The target was a bacterial glutaredoxin domain-containing protein.

Target sequence: MPKSASDNTIESAEGAAIRIYGKDGCPHTKRAREALPGAVFLDVLSDPLLLDEMLRHSGGVRRIPVIVRGDAVEIGYKRGA

Starting minibinder: PFNLSKKEKKKIKKKIKKKAKKIKKKVKDYVKKGGTSRKDIEKFIDDQFDDIYEMIDNVDLIAAADKIKKSIIKEILG

Computed backbone of the complex, before any changes:
């Protein structure tokens, strides 16, 4: 489900849809979502199936956020990196 | 390995509990000084926990911190 910028989001663009697995209220997840406003947000602490999905992408790494874009997986998010 | 060890998680959980004790004191003081609505107090608690969430990114530690935050909300606000 798209977030606040659903009108002209990147999920309708030429690039791969971006998925952010994380926790609402966590600063690292917030920063990732602010950097990627068109990304689909998936709260892994509210739904254990989403946590399982995240772990498949991360190879068992239990760090959030996990950002998936096509074949690319980014584990963790740092401000100003 | 890929994840934090049991020892590392235990050490960080102790740090989270120590910080949460300080937050609980601040919340009680905030309520005493006229923290007004339930929503204002919940927001104050959320803001105080940002420091804790900033220092962790492991889902197990975040879940532990979240449980402690909810416990404080329940204790202070019912």
């Amino acid at each position: 489900m798209p977030k606040s910028a659903s009108d002209n989001t990147i999920e309708s663009a030429e690039g791969a849809a971006i998925r952010i697995y994380g926790k609402d209220g966590c600063p690292h997840t917030k920063r990732a979502r602010e950097a990627l406003p068109g990304a689909v947000f998936l709260d892994v602490l509210s739904d254990p199936l989403l946590l399982d999905e995240m772990l498949r992408h991360s190879g068992g790494v239990r760090r959030i956020p996990v950002i998936v874009r096509g074949d690319a997986v980014e584990i963790g998010y740092k401000r100003g990196a | 390995p890929f994840n934090l060890s049991k020892k590392e998680k235990k050490k960080i959980k102790k740090k989270i509990k120590k910080k949460a004790k300080k937050i609980k004191k601040k919340v009680k003081d905030y309520v005493k000084k006229g923290g007004t609505s339930r929503k204002d107090i919940e927001k104050f608690i959320d803001d105080q926990f940002d420091d804790i969430y900033e220092m962790i990114d492991n889902v197990d530690l975040i879940a532990a911190a979240d449980k402690i935050k909810k416990s404080i909300i329940k204790e202070i606000l019912g």

All structures and binding outcomes were predicted by computation, and none was measured in the laboratory.

## Variant 1

The binder replacements D57→N/N58→H/D60→N/A63→L gave a far poorer predicted binder than the starting design, which remained the incumbent. Binder D57 and D60 had formed salt bridges with target R63 and R62, respectively. Their amide counterparts still touched these arginines but could not pair charges. Binder H58 packed against R62 and L63 stayed on target L45, while binder V59 lost target I64. Removing negative charge beside the arginines was a plausible cost, although no replacement was isolated.

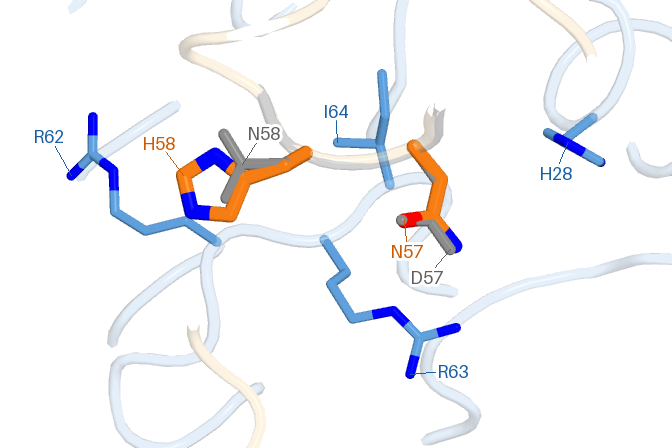
D57→N/N58→H near target H28, R62, R63 and I64, with old side chains gray, new ones orange and target residues blue. Each close-up shows one of several predicted models, with close polar atoms joined by dashes; a bond that most other predictions lack is treated as absent in the text.

## Variant 2

F2→W/Y53→F/E54→P/N58→H scored far below the incumbent. Binder Y53 had rested on target P27, while E54 had made a backbone hydrogen bond to target H28 and a salt bridge to R31. The variant could not be placed reliably on the target, so its contacts were unknown. Proline, which lacks a backbone NH, may have distorted helix 2.

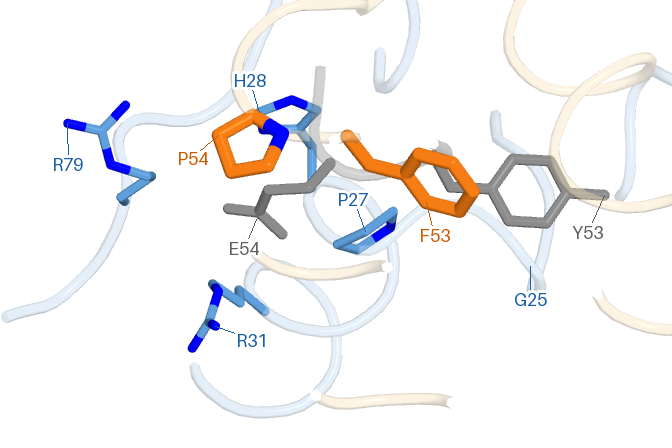
Y53→F/E54→P with target G25, P27, H28, R31 and R79.

## Variant 3

The combination F2→S/Y53→M/D60→E/A63→Y was predicted to diminish binding. Binder M53 and Y63 preserved the packing on target P27 and L45, and position 2 had little contact to lose. Binder E60, though still acidic, only grazed target R62. The missing salt bridge may have outweighed a new backbone hydrogen bond from binder I56 to target H28.

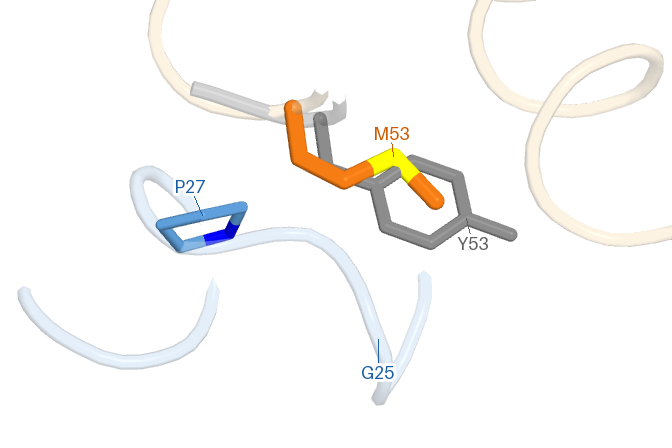
Y53→M beside target G25 and P27.

## Variant 4

On its own, D57→H left predicted binding about the same and was not retained. The histidine gave up the salt bridge to target R63 but kept the packing there and the backbone hydrogen bond with target I64. It also packed against and hydrogen-bonded to target H28, which apparently compensated for the lost charge pair.

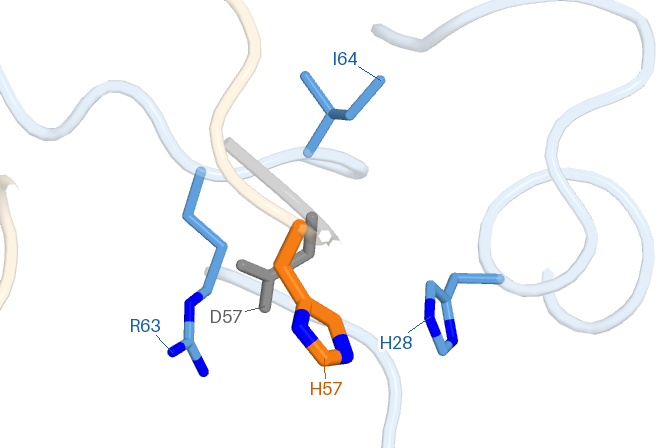
D57→H among target H28, R63 and I64.

## Variant 5

With F2→L/D50→N/D57→N/D60→L, the design became a much poorer predicted binder. Binder L2 settled against target V61 and N50 remained peripheral. Binder N57 and L60 lay against target R63 and R62 without the former salt bridges. As in variant 1, neutralizing these acids together was a likely, though unproven, cause.

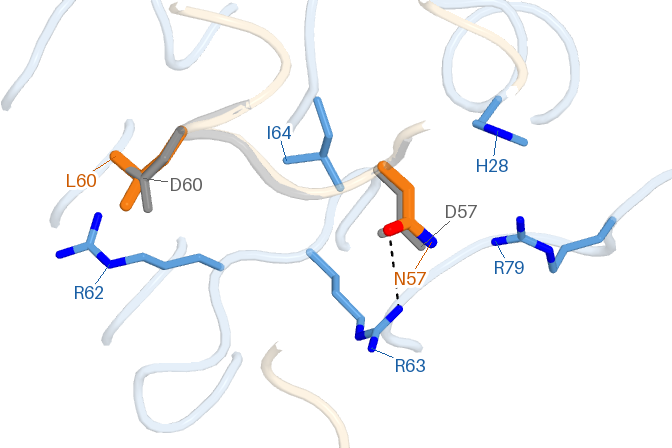
D57→N/D60→L with target H28, R62, R63, I64 and R79.

## Variant 6

N3→D/E54→D/V59→F/A63→I scored below the incumbent. Binder N3 had hydrogen-bonded to the backbone of target G60 and R62, whereas D3 kept only the bond to R62. The bulkier binder F59 reached target V44 and L45 but left I64. Binder D54 still paired with target R31, and I63 still met target L45, so the contacts pointed tentatively to positions 3 and 59.

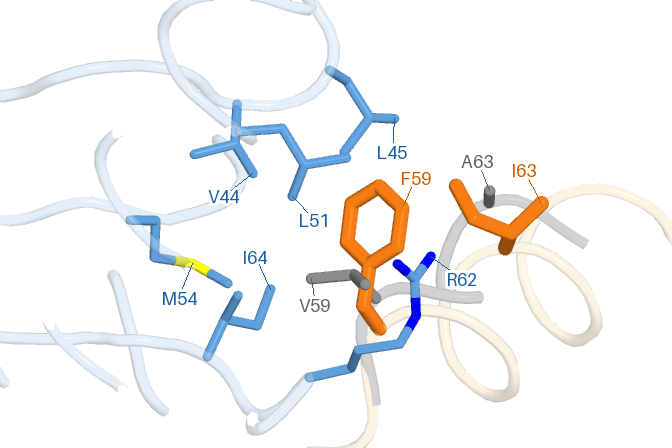
V59→F/A63→I with target V44, L45, L51, M54, R62 and I64.

## Variant 7

A poorer predicted binder resulted from F2→Q/E54→R/I56→A/D60→E. Binder R54 put a positive charge beside target R31, probably turning attraction into repulsion. Binder E60 kept the salt bridge with target R62 this time. Packing also shifted: binder Y53 and I62 gained target C26, but V59 lost its packing on target R62 and I64, and A63 lost target L45.

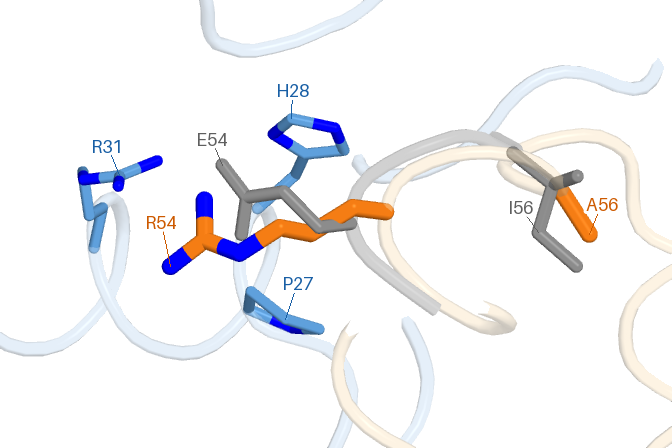
E54→R/I56→A near target P27, H28 and R31.

## Variant 8

The single replacement N58→D was predicted to boost binding, and this variant became the incumbent. Like the asparagine, the new aspartate in the binder loop only brushed target R62 and R63. Elsewhere, binder Y53 and I62 gained packing on target C26, and binder K9 approached the similarly charged R62. Longer-range attraction to the arginines or a subtle loop adjustment may have helped, but the direct contacts did not explain the gain.

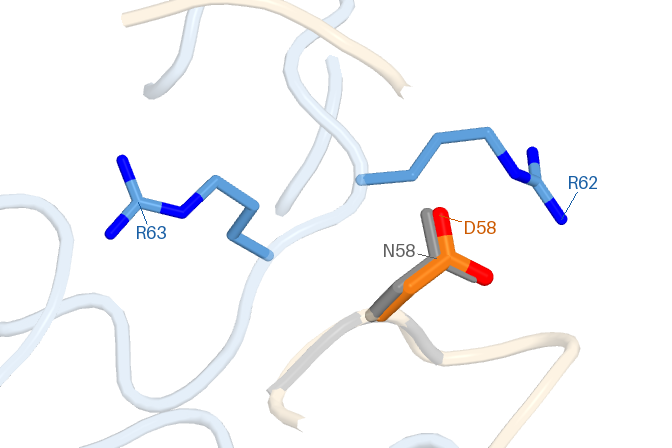
N58→D beside target R62 and R63.

## Variant 9

Built on the D58 design, Y53→I/E54→K/I56→A/D57→E scored far below it. Binder K54 packed on target P27 and H28 but could not pair with R31. Binder E57 kept the salt bridge to target R63 while losing the packing, A56 lost a faint contact with H28, and I53 preserved the tyrosine's contacts. Charge reversal at position 54 was again a suspect, although I56→A had accompanied it both times.

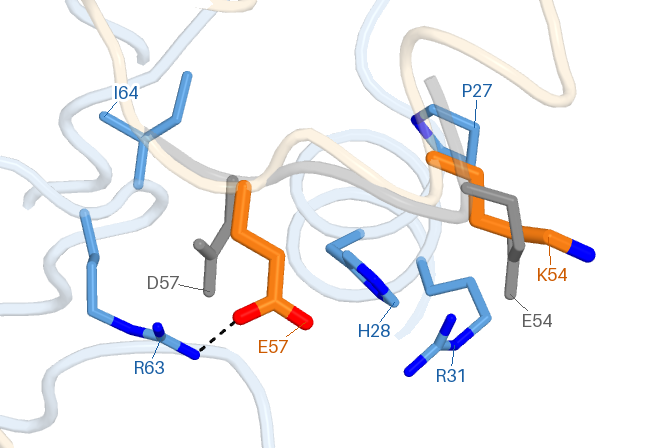
E54→K/D57→E with target P27, H28, R31, R63 and I64.

## Variant 10

D50→N/Y53→G/I56→V/D58→E scored about level with the incumbent, which stayed in place. Binder G53 exchanged the tyrosine's packing on target C26 and P27 for a backbone hydrogen bond to H28, and the longer E58 formed a salt bridge with target R62. These gains may have balanced the lost packing, including that of binder V59 on target I64. In this setting, the aromatic ring at position 53 was dispensable.

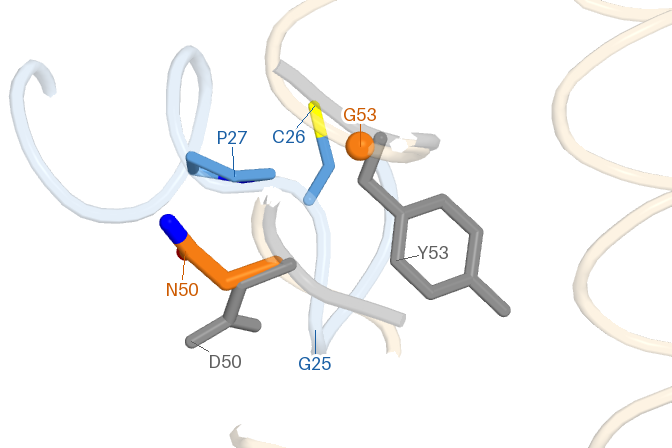
D50→N/Y53→G near target G25, C26 and P27.

## Variant 11

Predicted binding was essentially unchanged by K11→R/D57→Q/I62→V/D66→T, and the variant was set aside. Binder Q57 lay against target H28 and R63 without a salt bridge, and T66 gave up the salt bridge to target K23. The smaller binder V62 kept target K23 and I64 but released C26 and L45, while binder V59 picked up L45. Position 11 had no steady contact. The lost charge pairs thus seemed replaceable.

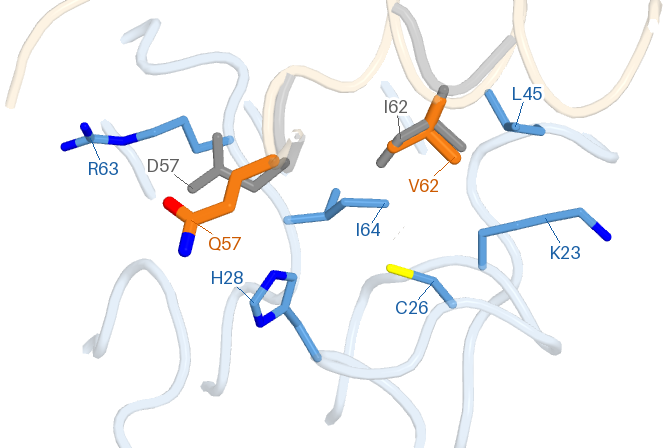
D57→Q/I62→V with target K23, C26, H28, L45, R63 and I64.

## Variant 12

D46→E, in binder helix 2, made no appreciable difference to predicted binding and was not kept. Neither acid touched the target consistently, so an extra methylene group presumably had little to affect. Binder K69 came near target K23 without an evident penalty.

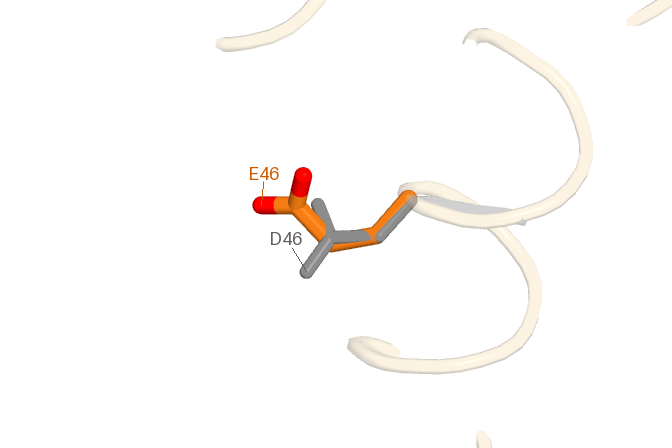
D46→E, with no target residue near enough to be drawn.

## Variant 13

D57→H/I62→V/D66→T/G78→Q produced a better predicted binder, and all four replacements joined D58 in the new incumbent. Binder H57 again traded the salt bridge with target R63 for packing and a hydrogen bond with H28. Binder V62 held target K23 and I64, V59 gained target L45, and T66 only skimmed K23. The terminal Q78 made no lasting contact.

Variant 11 had shared V62 and T66, which suggested that the histidine's hydrogen bond helped in their company. However, the two variants also differed at positions 11 and 78, and D57→H alone had been neutral in the starting design, so the credit belonged to the combination.

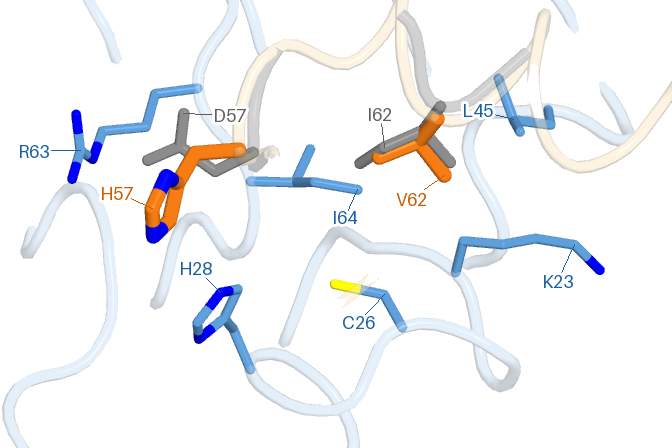
D57→H/I62→V with target K23, C26, H28, L45, R63 and I64.

## Variant 14

K67→R scored on a par with the new incumbent and was not adopted. This helix 3 position kept its positive charge and engaged the target steadily with neither side chain, consistent with the neutral result.

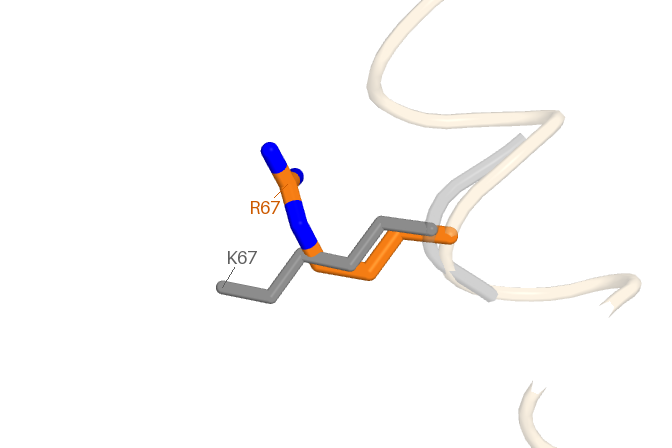
K67→R, with no target residue within drawing distance.

## Variant 15

The set P1→A/N3→Q/D50→R/V59→A was predicted to diminish binding greatly. Binder A59 retained its contacts with target R62, including the backbone hydrogen bond, but no longer reached the hydrophobic L45, L51 and I64. Binder Q3 lost the hydrogen bond to target G60 and the packing on V61 and R62, while R50 brought positive charge near target R31. Any of these changes could have contributed; binder P1 had made only a glancing contact.

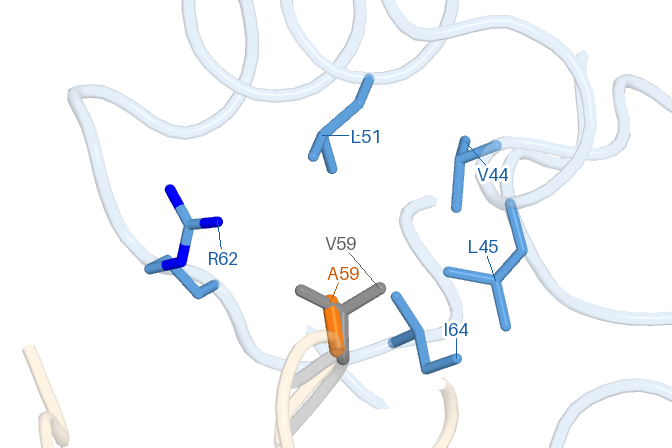
V59→A among target V44, L45, L51, R62 and I64.

## Variant 16

N3→L alone gave a far poorer predicted binder. The binder's asparagine had hydrogen-bonded to the backbone of target G60 and R62 and packed against V61 and R62. Leucine made no stable contact, and new packing of binder F2 on target R63 did not compensate. Because leucine is similar in size but has no side-chain hydrogen-bonding groups, the amide probably anchored the binder's N-terminal loop.

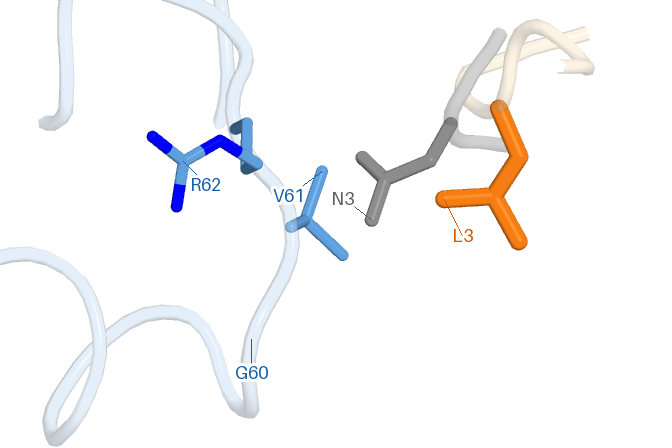
N3→L beside target G60, V61 and R62.

## Variant 17

K39→R left predicted binding roughly where it was, and the incumbent stood. Neither lysine nor arginine at this helix 2 position made persistent contact with the target, which probably explained the tolerance.

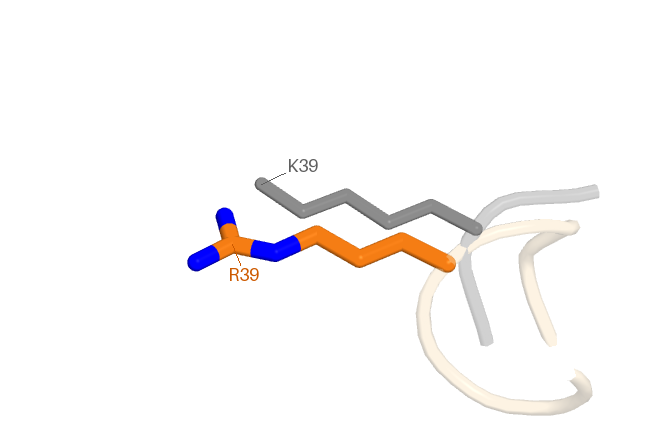
K39→R, with no target residue close enough to appear.

## What the target favored

The best design was variant 13, a far better predicted binder than the starting design. It carried D57→H/N58→D/I62→V/D66→T/G78→Q, and its interface was modelled with confidence.

Final sequence: PFNLSKKEKKKIKKKIKKKAKKIKKKVKDYVKKGGTSRKDIEKFIDDQFDDIYEMIHDVDLVAAATKIKKSIIKEILQ

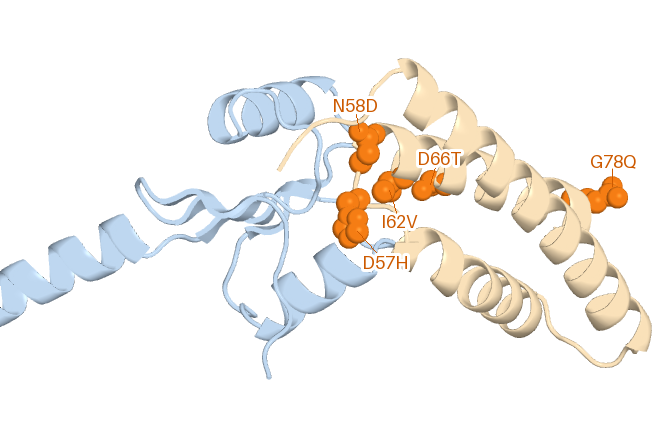
The final complex, with the target pale blue, the binder pale orange and side chains that differ from the start shown as orange spheres.

The predictions favored a binder that gripped the target loop from G60 to I64 through its backbone and offered negative charge to its arginines. Single replacements gave the clearest evidence: asparagine was strongly preferred to leucine at binder position 3, and aspartate was preferred to asparagine at 58. Binder positions 57 and 59 supplied backbone hydrogen bonds to target I64 and R62, and histidine at 57 also engaged target H28, doing best alongside V62 and T66.

Combined replacements suggested further preferences, less firmly. Valine at binder position 59 suited the hydrophobic patch of target L45, L51 and I64, flanked by the small nonpolar binder residues V62 and A63. Binder D60 and E54 provided acidic partners for target R62 and R31. Position 53 appeared more tolerant, and conservative replacements away from the interface changed little.

The poorer predictions argued against replacing binder N3, shrinking or enlarging V59, neutralizing D60 together with D57, putting proline at position 54, or placing positive charge opposite target R31.